# Antibody substitutions at a strand-and-loop site on secondary thiamine-phosphate synthase enzyme

An aromatic tyrosine marks this site on the bacterial secondary thiamine-phosphate synthase enzyme, among strands and loops that carry several acidic side chains. The binder is an antibody Fv. All structures and outcomes here come from computational prediction, and none is measured in an assay.

Target sequence: MKSILSRQGIETARDSEVIDITDVVKSVVAESGVQDGVVYVTTMHTTTGIMVNEGLTDVEDDILSMLERVSPEIGDYRHQRFLPSDGQMAVNSISHQRSHLTGIQVVFPIVNGSMVMGGRQTIYFAEFDGPLYREYVVHILGV

Starting Fv: VH: EVQLQESGPSLVKPSQTLSLTCSVTGDSVTSSMWSWIRKFPGNKLEYMGYIRGKDKTFYHPSLKSRISITRDTSKNQYYLQLNSVTTEDTATYYCARGFNDYWGQGTSVTVSS VL: DIVLTQSPATLSVTPGDSVSLSCRASQSVSKLLHWYQQKSHESPRLLIKYASERMSGIPSRFSGSGSGTDFTLSINSVETEDFGMYFCQQSYTDPYTFGGGTKLEIK

Predicted structure:
Amino acid sequence: MKSILSRQGIETARDSEVIDITDVVKSVVAESGVQDGVVYVTTMHTTTGIMVNEGLTDVEDDILSMLERVSPEIGDYRHQRFLPSDGQMAVNSISHQRSHLTGIQVVFPIVNGSMVMGGRQTIYFAEFDGPLYREYVVHILGV
Amino acid sequence: EVQLQESGPSLVKPSQTLSLTCSVTGDSVTSSMWSWIRKFPGNKLEYMGYIRGKDKTFYHPSLKSRISITRDTSKNQYYLQLNSVTTEDTATYYCARGFNDYWGQGTSVTVSS
Amino acid sequence: DIVLTQSPATLSVTPGDSVSLSCRASQSVSKLLHWYQQKSHESPRLLIKYASERMSGIPSRFSGSGSGTDFTLSINSVETEDFGMYFCQQSYTDPYTFGGGTKLEIK
Repeated sequence: MKSILSRQGIETARDSEVIDITDVVKSVVAESGVQDGVVYVTTMHTTTGIMVNEGLTDVEDDILSMLERVSPEIGDYRHQRFLPSDGQMAVNSISHQRSHLTGIQVVFPIVNGSMVMGGRQTIYFAEFDGPLYREYVVHILGV
Repeated sequence: EVQLQESGPSLVKPSQTLSLTCSVTGDSVTSSMWSWIRKFPGNKLEYMGYIRGKDKTFYHPSLKSRISITRDTSKNQYYLQLNSVTTEDTATYYCARGFNDYWGQGTSVTVSS
Repeated sequence: DIVLTQSPATLSVTPGDSVSLSCRASQSVSKLLHWYQQKSHESPRLLIKYASERMSGIPSRFSGSGSGTDFTLSINSVETEDFGMYFCQQSYTDPYTFGGGTKLEIK
């Protein structure tokens, strides 16, 4: 049983966006040499998410619009305070909520050295409080 | 091509306010992260702060009481204001995009009587 | 604040030599460590991001390695245009901080 953890840095460009990381994950799996097992893709931040959906711009925009409707920027949130350690007003309750709704991890089987994915599945790193330096991990378990 | 250009005074008297402008071409100041970084005599670099996203700012704790970073989207510019300067603020000031992949040429500022 | 300690402070070499520059962090910064070059009278230039990802247009003789607290910038076969200052910078936590620099100079 191999356990291979790959840390991935990612720069986000917008306050909210989804970034296709499918090819990066596939490359990590291929380089691991694992033939049969699982890959976990996990964000390291509470204001980001990992999700799988169809790789079309219209779908991406609709998902982000849905999250805005469910967790609107204008609201009465308890997580709206000035923190001296943050330098200025930290107003990111909606970012934590969108992260909670999206989830932090996806999992795929590895069979014969390849990920088992549906034809329309795209793996996304989702940013809800950007732009920022971000990190996610690709963790592979198997033989 | 993204380009950044600093402008402002080269000499400021102690206790005055230092005001610098970064003019940006090839990208919008409403996207990305926009930083101010300074280099002291003796080659020490300090990350002063940034403005990002929907006017979210970060300021270095040692500067927090006297620094302000703002932007004007209609002019595609962002600004550094540093109040109550001392001779210890003498440095070369740089503006930089996002993840510091593009830098201005730098502007030398001397704080002296 | 995370302190980045660069060593050596100065490295004197002949063109063609291979060198390694060290950056050590006071606590783990994972892979969020970046390397810059600054030549005389120029702005800093980002060479390597996330410890090992070489930026577009940077010669292959530059490479980076490390994770956690210990990081290395390697230059295989130094060329005359490589002389100048080299800085590491962490983006793991605010405030972002720079190392004190290593001066690479001709012997």

Residues marked HC or LC belong to the binder's heavy or light chain, and unmarked residues belong to the target. Numbering is sequential along each chain, not by an antibody scheme. Each step is compared with the parent sequence, the best design up to that point.

## The heavy-chain loops and CDR-L1

Following HC G53→P in step 1, the binder is predicted to bind the target more tightly. The glycine, in CDR-H2, only brushes D15, G130 and P131, whereas the proline packs against P131. Its ring probably helps by adding nonpolar surface and may also stiffen the loop. This variant becomes the parent sequence.

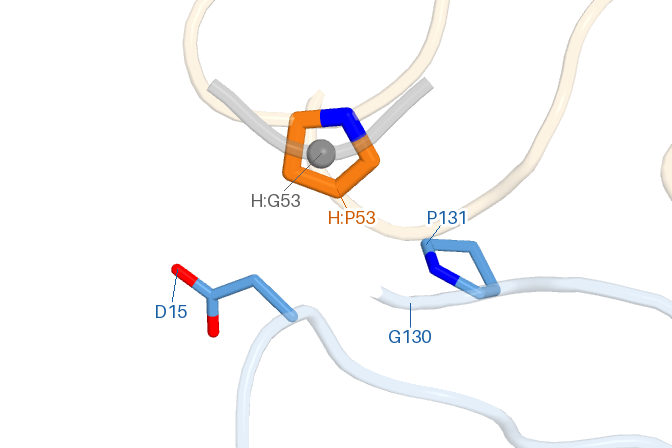
HC G53→P beside D15, G130 and P131, with the old side chain gray, the new one orange and target residues blue. Dashes in these pictures mark polar contacts in a single prediction; only those that persist from model to model count as bonds in the text.

In step 2, the predicted interaction between the target and the HC F99→Q/LC K31→E variant suffers greatly. HC F99, in CDR-H3, lies against E11, P131, L132 and Y133, and glutamine keeps only E11 and Y133. In CDR-L1, glutamate gives up the lysine's packing on R7 and brings a negative charge near E135. Either lost hydrophobic contact or charge repulsion could be responsible, and the pair is dropped.

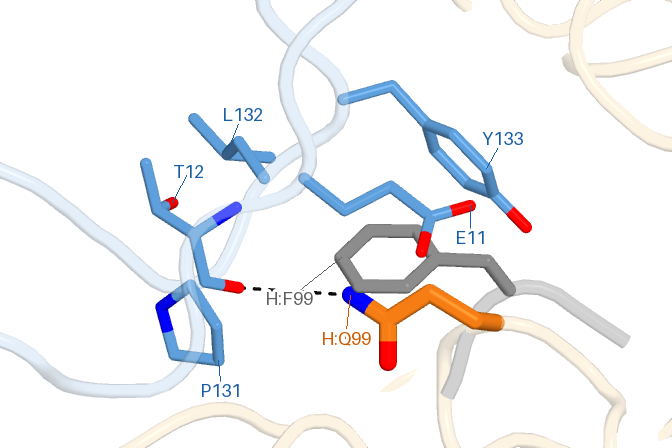
HC F99→Q with target residues E11, T12, P131, L132 and Y133.

Step 3, HC R52→K/HC F99→L, seems to hurt predicted binding severely. In the parent sequence, HC R52 of CDR-H2 forms a salt bridge with D129, hydrogen-bonds to the D129 and G130 backbone, and packs on P131 and L132. Lysine keeps the charge without the flat, multi-donor guanidinium group, and leucine lacks the ring of HC F99. The variant has no reliable modelled placement, so its contacts cannot be read, and it is discarded.

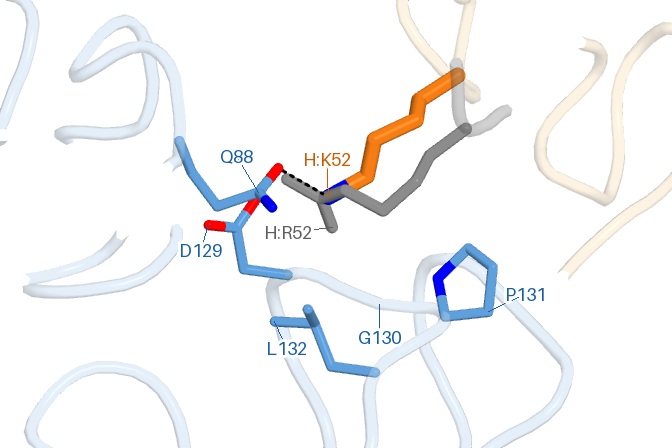
HC R52→K with target residues Q88, D129, G130, P131 and L132.

Step 4 places HC S31→E/HC S32→G in CDR-H1, giving what is likely a better binder than the parent sequence by prediction. The serines graze A13 and P131, respectively, and their replacements stay peripheral, the glutamate near R14 and D15 and the glycine near A13 and P131. In CDR-H2, however, HC K54 gains packing on D15 and HC K56 gains a salt bridge to it. The benefit may therefore come indirectly from how the loops settle. Both substitutions are carried forward.

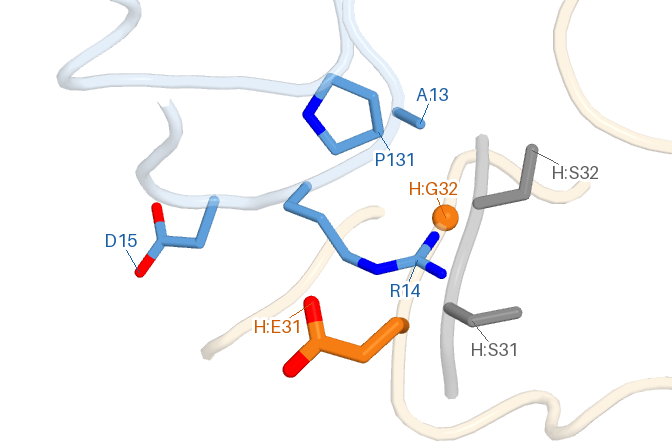
HC S31→E/HC S32→G with target residues A13, R14, D15 and P131.

With LC S30→T/LC L32→V in step 5, the binder is expected to hold the target less tightly. Threonine loses the serine's hydrogen bond to E135, although valine packs on Y133, which the leucine only skims. Elsewhere, HC M33 loses L132, HC F99 loses T12 and P131, and HC K54 comes close to the like-charged R98. New hydrogen bonds from HC R52 and LC Y50 apparently do not offset this wider shift, and the parent sequence stays.

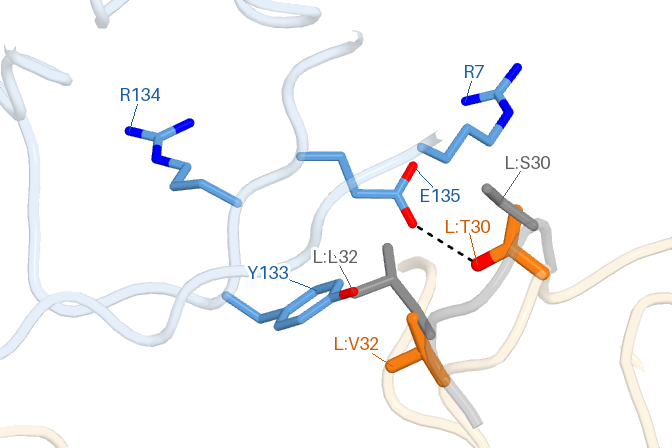
LC S30→T/LC L32→V with target residues R7, Y133, R134 and E135.

In step 6, the computed interaction with the HC G32→S/HC F99→L variant deteriorates sharply. The first substitution restores the starting serine near A13 and P131. The second removes a ring that now spans E11, T12, P131, L132 and Y133. No dependable bound arrangement emerges, and the pair is rejected. Because earlier parent sequences tolerate the serine, the leucine is the likelier cause, though it is not tested alone.

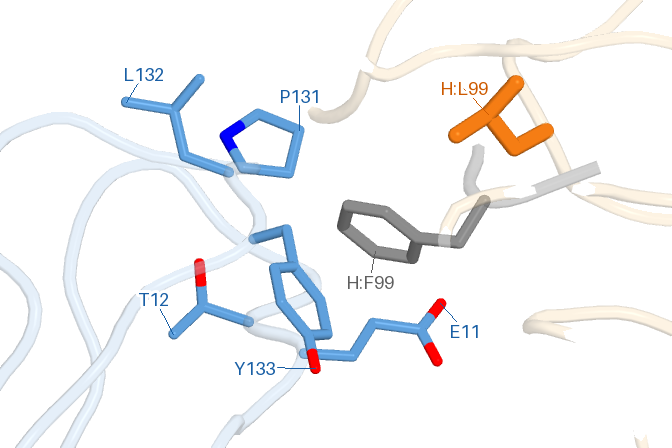
HC F99→L with target residues E11, T12, P131, L132 and Y133.

## The acidic loops and the strand edge

Step 7, HC K54→H/LC K31→N, appears neutral for predicted binding. HC K54 packs on D15 and E73 and forms salt bridges with both, while histidine offers a hydrogen bond to D15. Asparagine exchanges the packing of LC K31 on R7 for a hydrogen bond to the R7 backbone. The new polar contacts may roughly replace the old ones, and the parent sequence is retained.

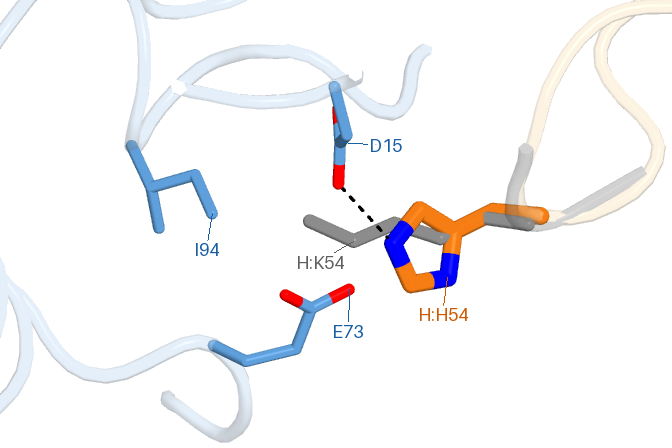
HC K54→H with target residues D15, E73 and I94.

LC S30→Q/LC L32→F, in step 8, gives a binder predicted to be about on par with the parent sequence. Glutamine hydrogen-bonds to R7 where serine bonded to E135, and phenylalanine packs on Y133, R134 and E135, which leucine hardly reaches. Meanwhile, LC Y50 loses its packing on Y133 and swaps a backbone hydrogen bond at E11 for one at R134. The added ring seems to redistribute contact without a net gain, and neither substitution is kept.

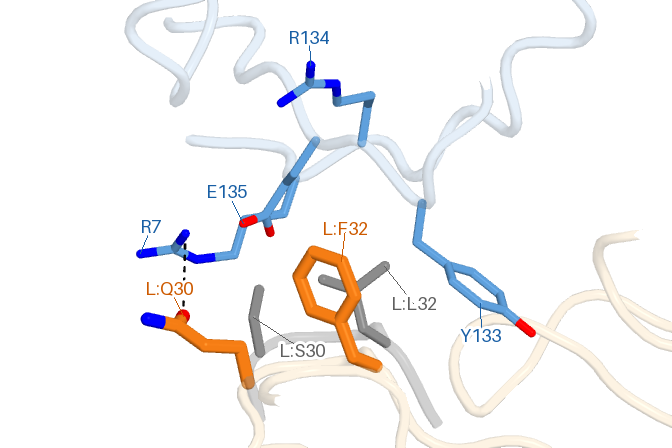
LC S30→Q/LC L32→F with target residues R7, Y133, R134 and E135.

After HC Y50→W/HC K54→T in step 9, the binder is predicted to bind less tightly. At HC position 50, both aromatic residues only graze L132. Threonine makes little contact with D15 or E73, so both salt bridges disappear, although HC R52 gains contacts with G130 and P131. Unlike the histidine of step 7, threonine supplies no replacement hydrogen bond, which may explain the decline, but an effect of the tryptophan cannot be excluded. The pair is set aside.

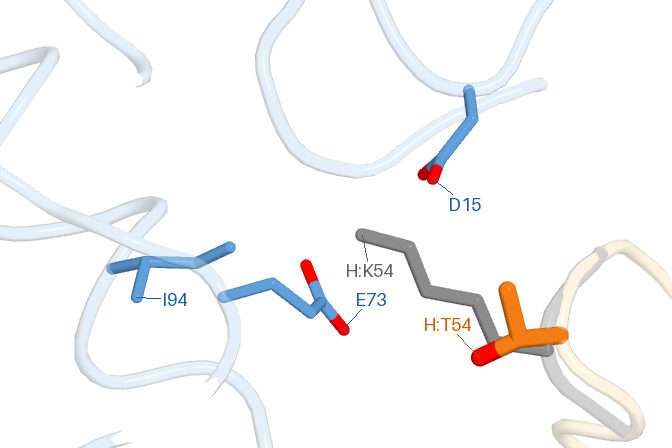
HC K54→T with target residues D15, E73 and I94.

In step 10, the modelled interaction between the target and the LC K31→H/LC Y50→W variant benefits. Histidine preserves the packing on R7 and adds both packing and a hydrogen bond at E135. In CDR-L2, tryptophan covers G9, I10, E11 and Y133 as tyrosine does, with a hydrogen bond to E11 replacing those to the I10 and E11 backbone. A broader ring on the strand and a donor for E135 could each contribute. Together they enter the parent sequence.

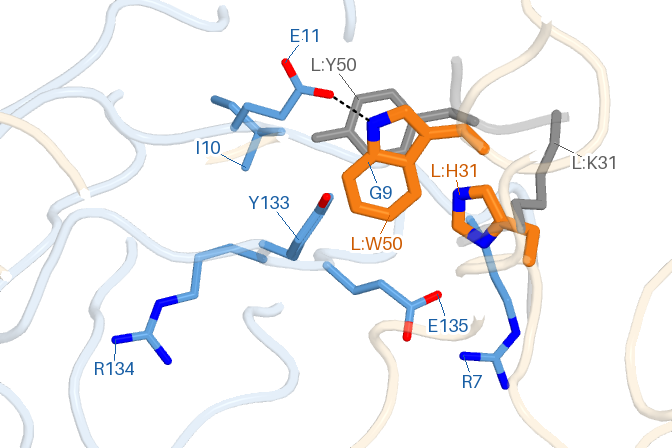
LC K31→H/LC Y50→W with target residues R7, G9, I10, E11, Y133, R134 and E135.

## CDR-H2, CDR-H3 and the rim

Step 11, HC F58→L, seems to leave predicted binding about the same. This CDR-H2 phenylalanine has no persistent contact with the target, and leucine only brushes Q88. There appears to be little to gain or lose here, and the substitution is not adopted.

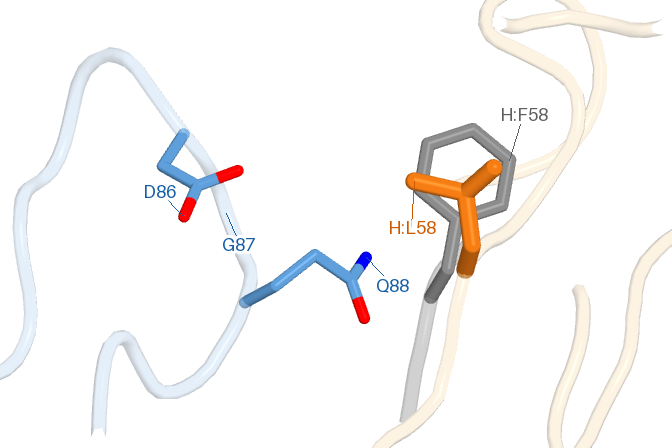
HC F58→L with target residues D86, G87 and Q88.

Step 12 combines HC F58→L/LC Y92→R, and the computed result is likely a match for the parent sequence. The leucine this time grazes S85. In CDR-L3, arginine is as marginal to E135 as tyrosine is and forms no salt bridge, suggesting that an opposite charge nearby is not sufficient. The parent sequence is unchanged.

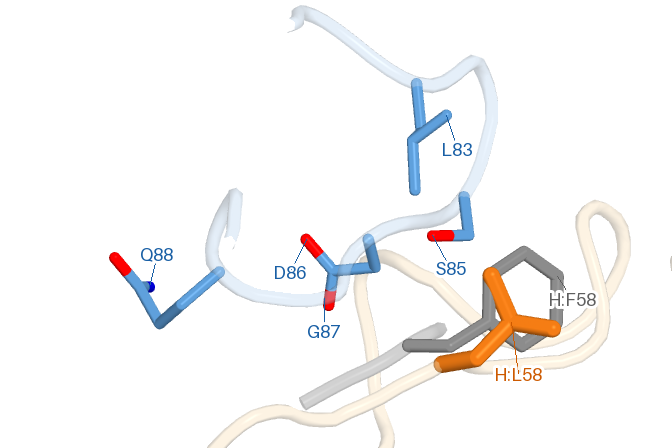
HC F58→L with target residues L83, S85, D86, G87 and Q88.

Following HC R52→W/HC F99→E in step 13, the binder is expected to bind far less tightly. Tryptophan cannot reproduce the arginine's salt bridge with D129, and glutamate puts an acid where the phenylalanine lay against E11 and the hydrophobic P131, L132 and Y133. Both are plausible liabilities, but the variant's position on the target is too uncertain to tell them apart. It is discarded.

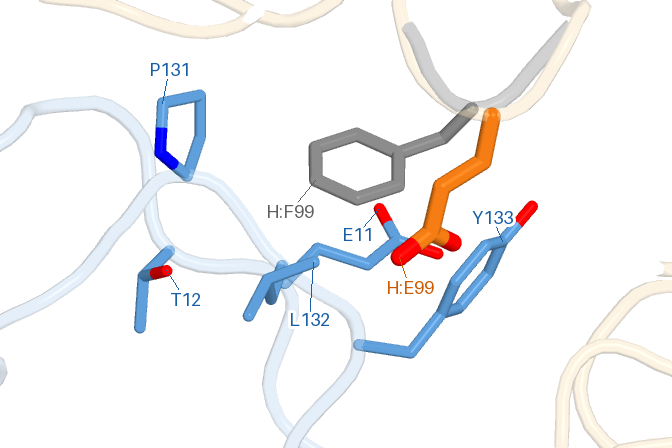
HC F99→E, with the variant overlaid on the earlier design's pose, beside E11, T12, P131, L132 and Y133.

In step 14, the predicted interaction with the HC F58→W variant is essentially unaffected. The larger ring only skims Q88, where phenylalanine has no lasting contact. As with leucine, side-chain size seems to matter little at this rim position, and HC F58 remains.

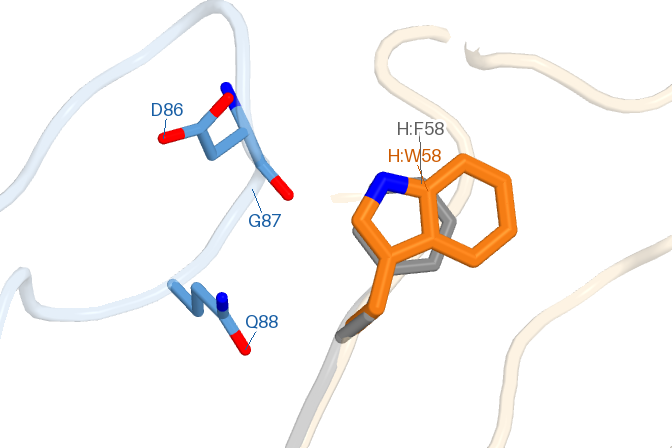
HC F58→W with target residues D86, G87 and Q88.

Step 15, HC Y59→R, looks binding-neutral in the prediction. Neither side chain at this CDR-H2 position engages the target consistently, so the added charge presumably has no partner. The tyrosine is retained.

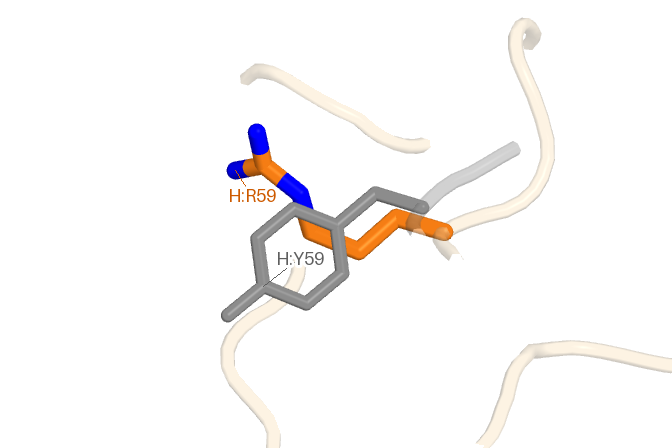
HC Y59→R, with no target residue close enough to be drawn.

## The light chain around Y133 and E11

LC H34→N/LC Q89→H, in step 16, yields what is predicted to be a much poorer binder than the parent sequence. LC H34 of CDR-L1 packs on Y133 and LC Q89 of CDR-L3 lightly touches it, but neither replacement stays in contact with the target. HC M33 also loses L132, and HC F99 loses T12 and P131. Disturbing the pocket around Y133 seems to loosen the heavy chain's packing as well. The pair is rejected.

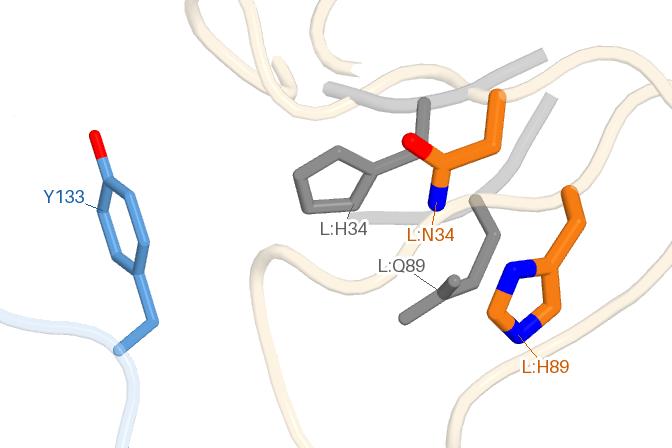
LC H34→N/LC Q89→H with target residue Y133.

With HC Y59→F/LC K49→G in step 17, the binder is modelled to bind much less tightly. HC position 59 remains out of contact. The framework residue LC K49 packs on E11 and forms a salt bridge with it. Glycine removes both interactions, and LC W50 also loses its hydrogen bond to E11. Since HC position 59 tolerates arginine, the lost lysine is the more probable cause, and the parent sequence stands.

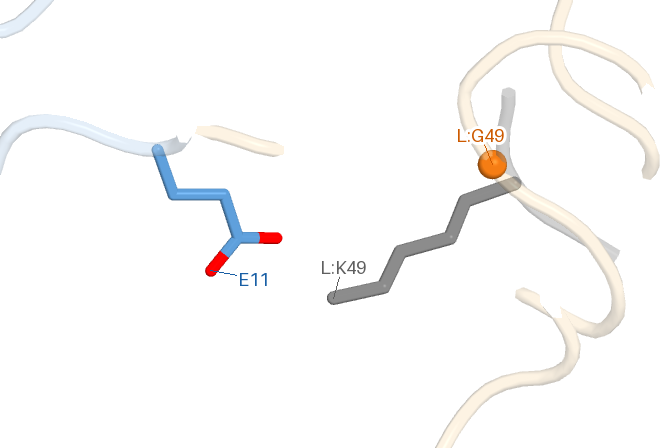
LC K49→G with target residue E11.

## The interface as a whole

The best design is the step 10 variant, which carries HC S31→E/HC S32→G/HC G53→P and LC K31→H/LC Y50→W. Its predicted binding is far better than that of the starting Fv, and its interface is modelled with confidence.

Final Fv: VH: EVQLQESGPSLVKPSQTLSLTCSVTGDSVTEGMWSWIRKFPGNKLEYMGYIRPKDKTFYHPSLKSRISITRDTSKNQYYLQLNSVTTEDTATYYCARGFNDYWGQGTSVTVSS VL: DIVLTQSPATLSVTPGDSVSLSCRASQSVSHLLHWYQQKSHESPRLLIKWASERMSGIPSRFSGSGSGTDFTLSINSVETEDFGMYFCQQSYTDPYTFGGGTKLEIK

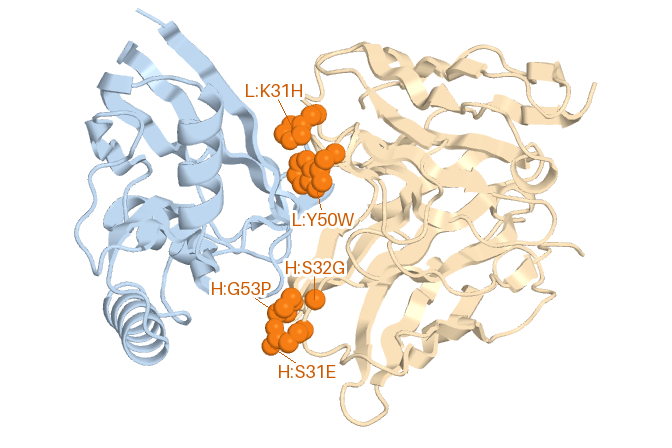
The whole final complex, with the target pale blue, the binder pale orange and side chains that differ from the start as orange spheres.

The predictions favor close packing around P131, L132 and Y133. HC F99 spans all three, HC M33 and HC P53 add nonpolar contact along the loop, and LC H34, LC W50, LC S91 and LC Y96 surround Y133. An aromatic ring appears to suit HC position 99: every variant with glutamine, leucine or glutamate there fares far worse, although each carries a second substitution.

Around this core, the predictions favor positive charges or hydrogen-bond donors that reach the target's acids. HC R52 and HC K56 meet D129, HC K54 and HC K56 meet D15, LC K49 meets E11, and LC S30 and LC H31 meet E135. Histidine may serve at HC position 54. A broad ring at LC position 50 suits the strand from G9 to E11, and glutamate and glycine at HC positions 31 and 32 are favored as a pair.

On the same computed evidence, a design should avoid replacing HC F99 or HC R52, opening the Y133 pocket, leaving E11 or D15 short of partners, or placing an acid beside E11 or E135. The substitutions tried at HC positions 58 and 59 and LC position 92 offer no predicted gain.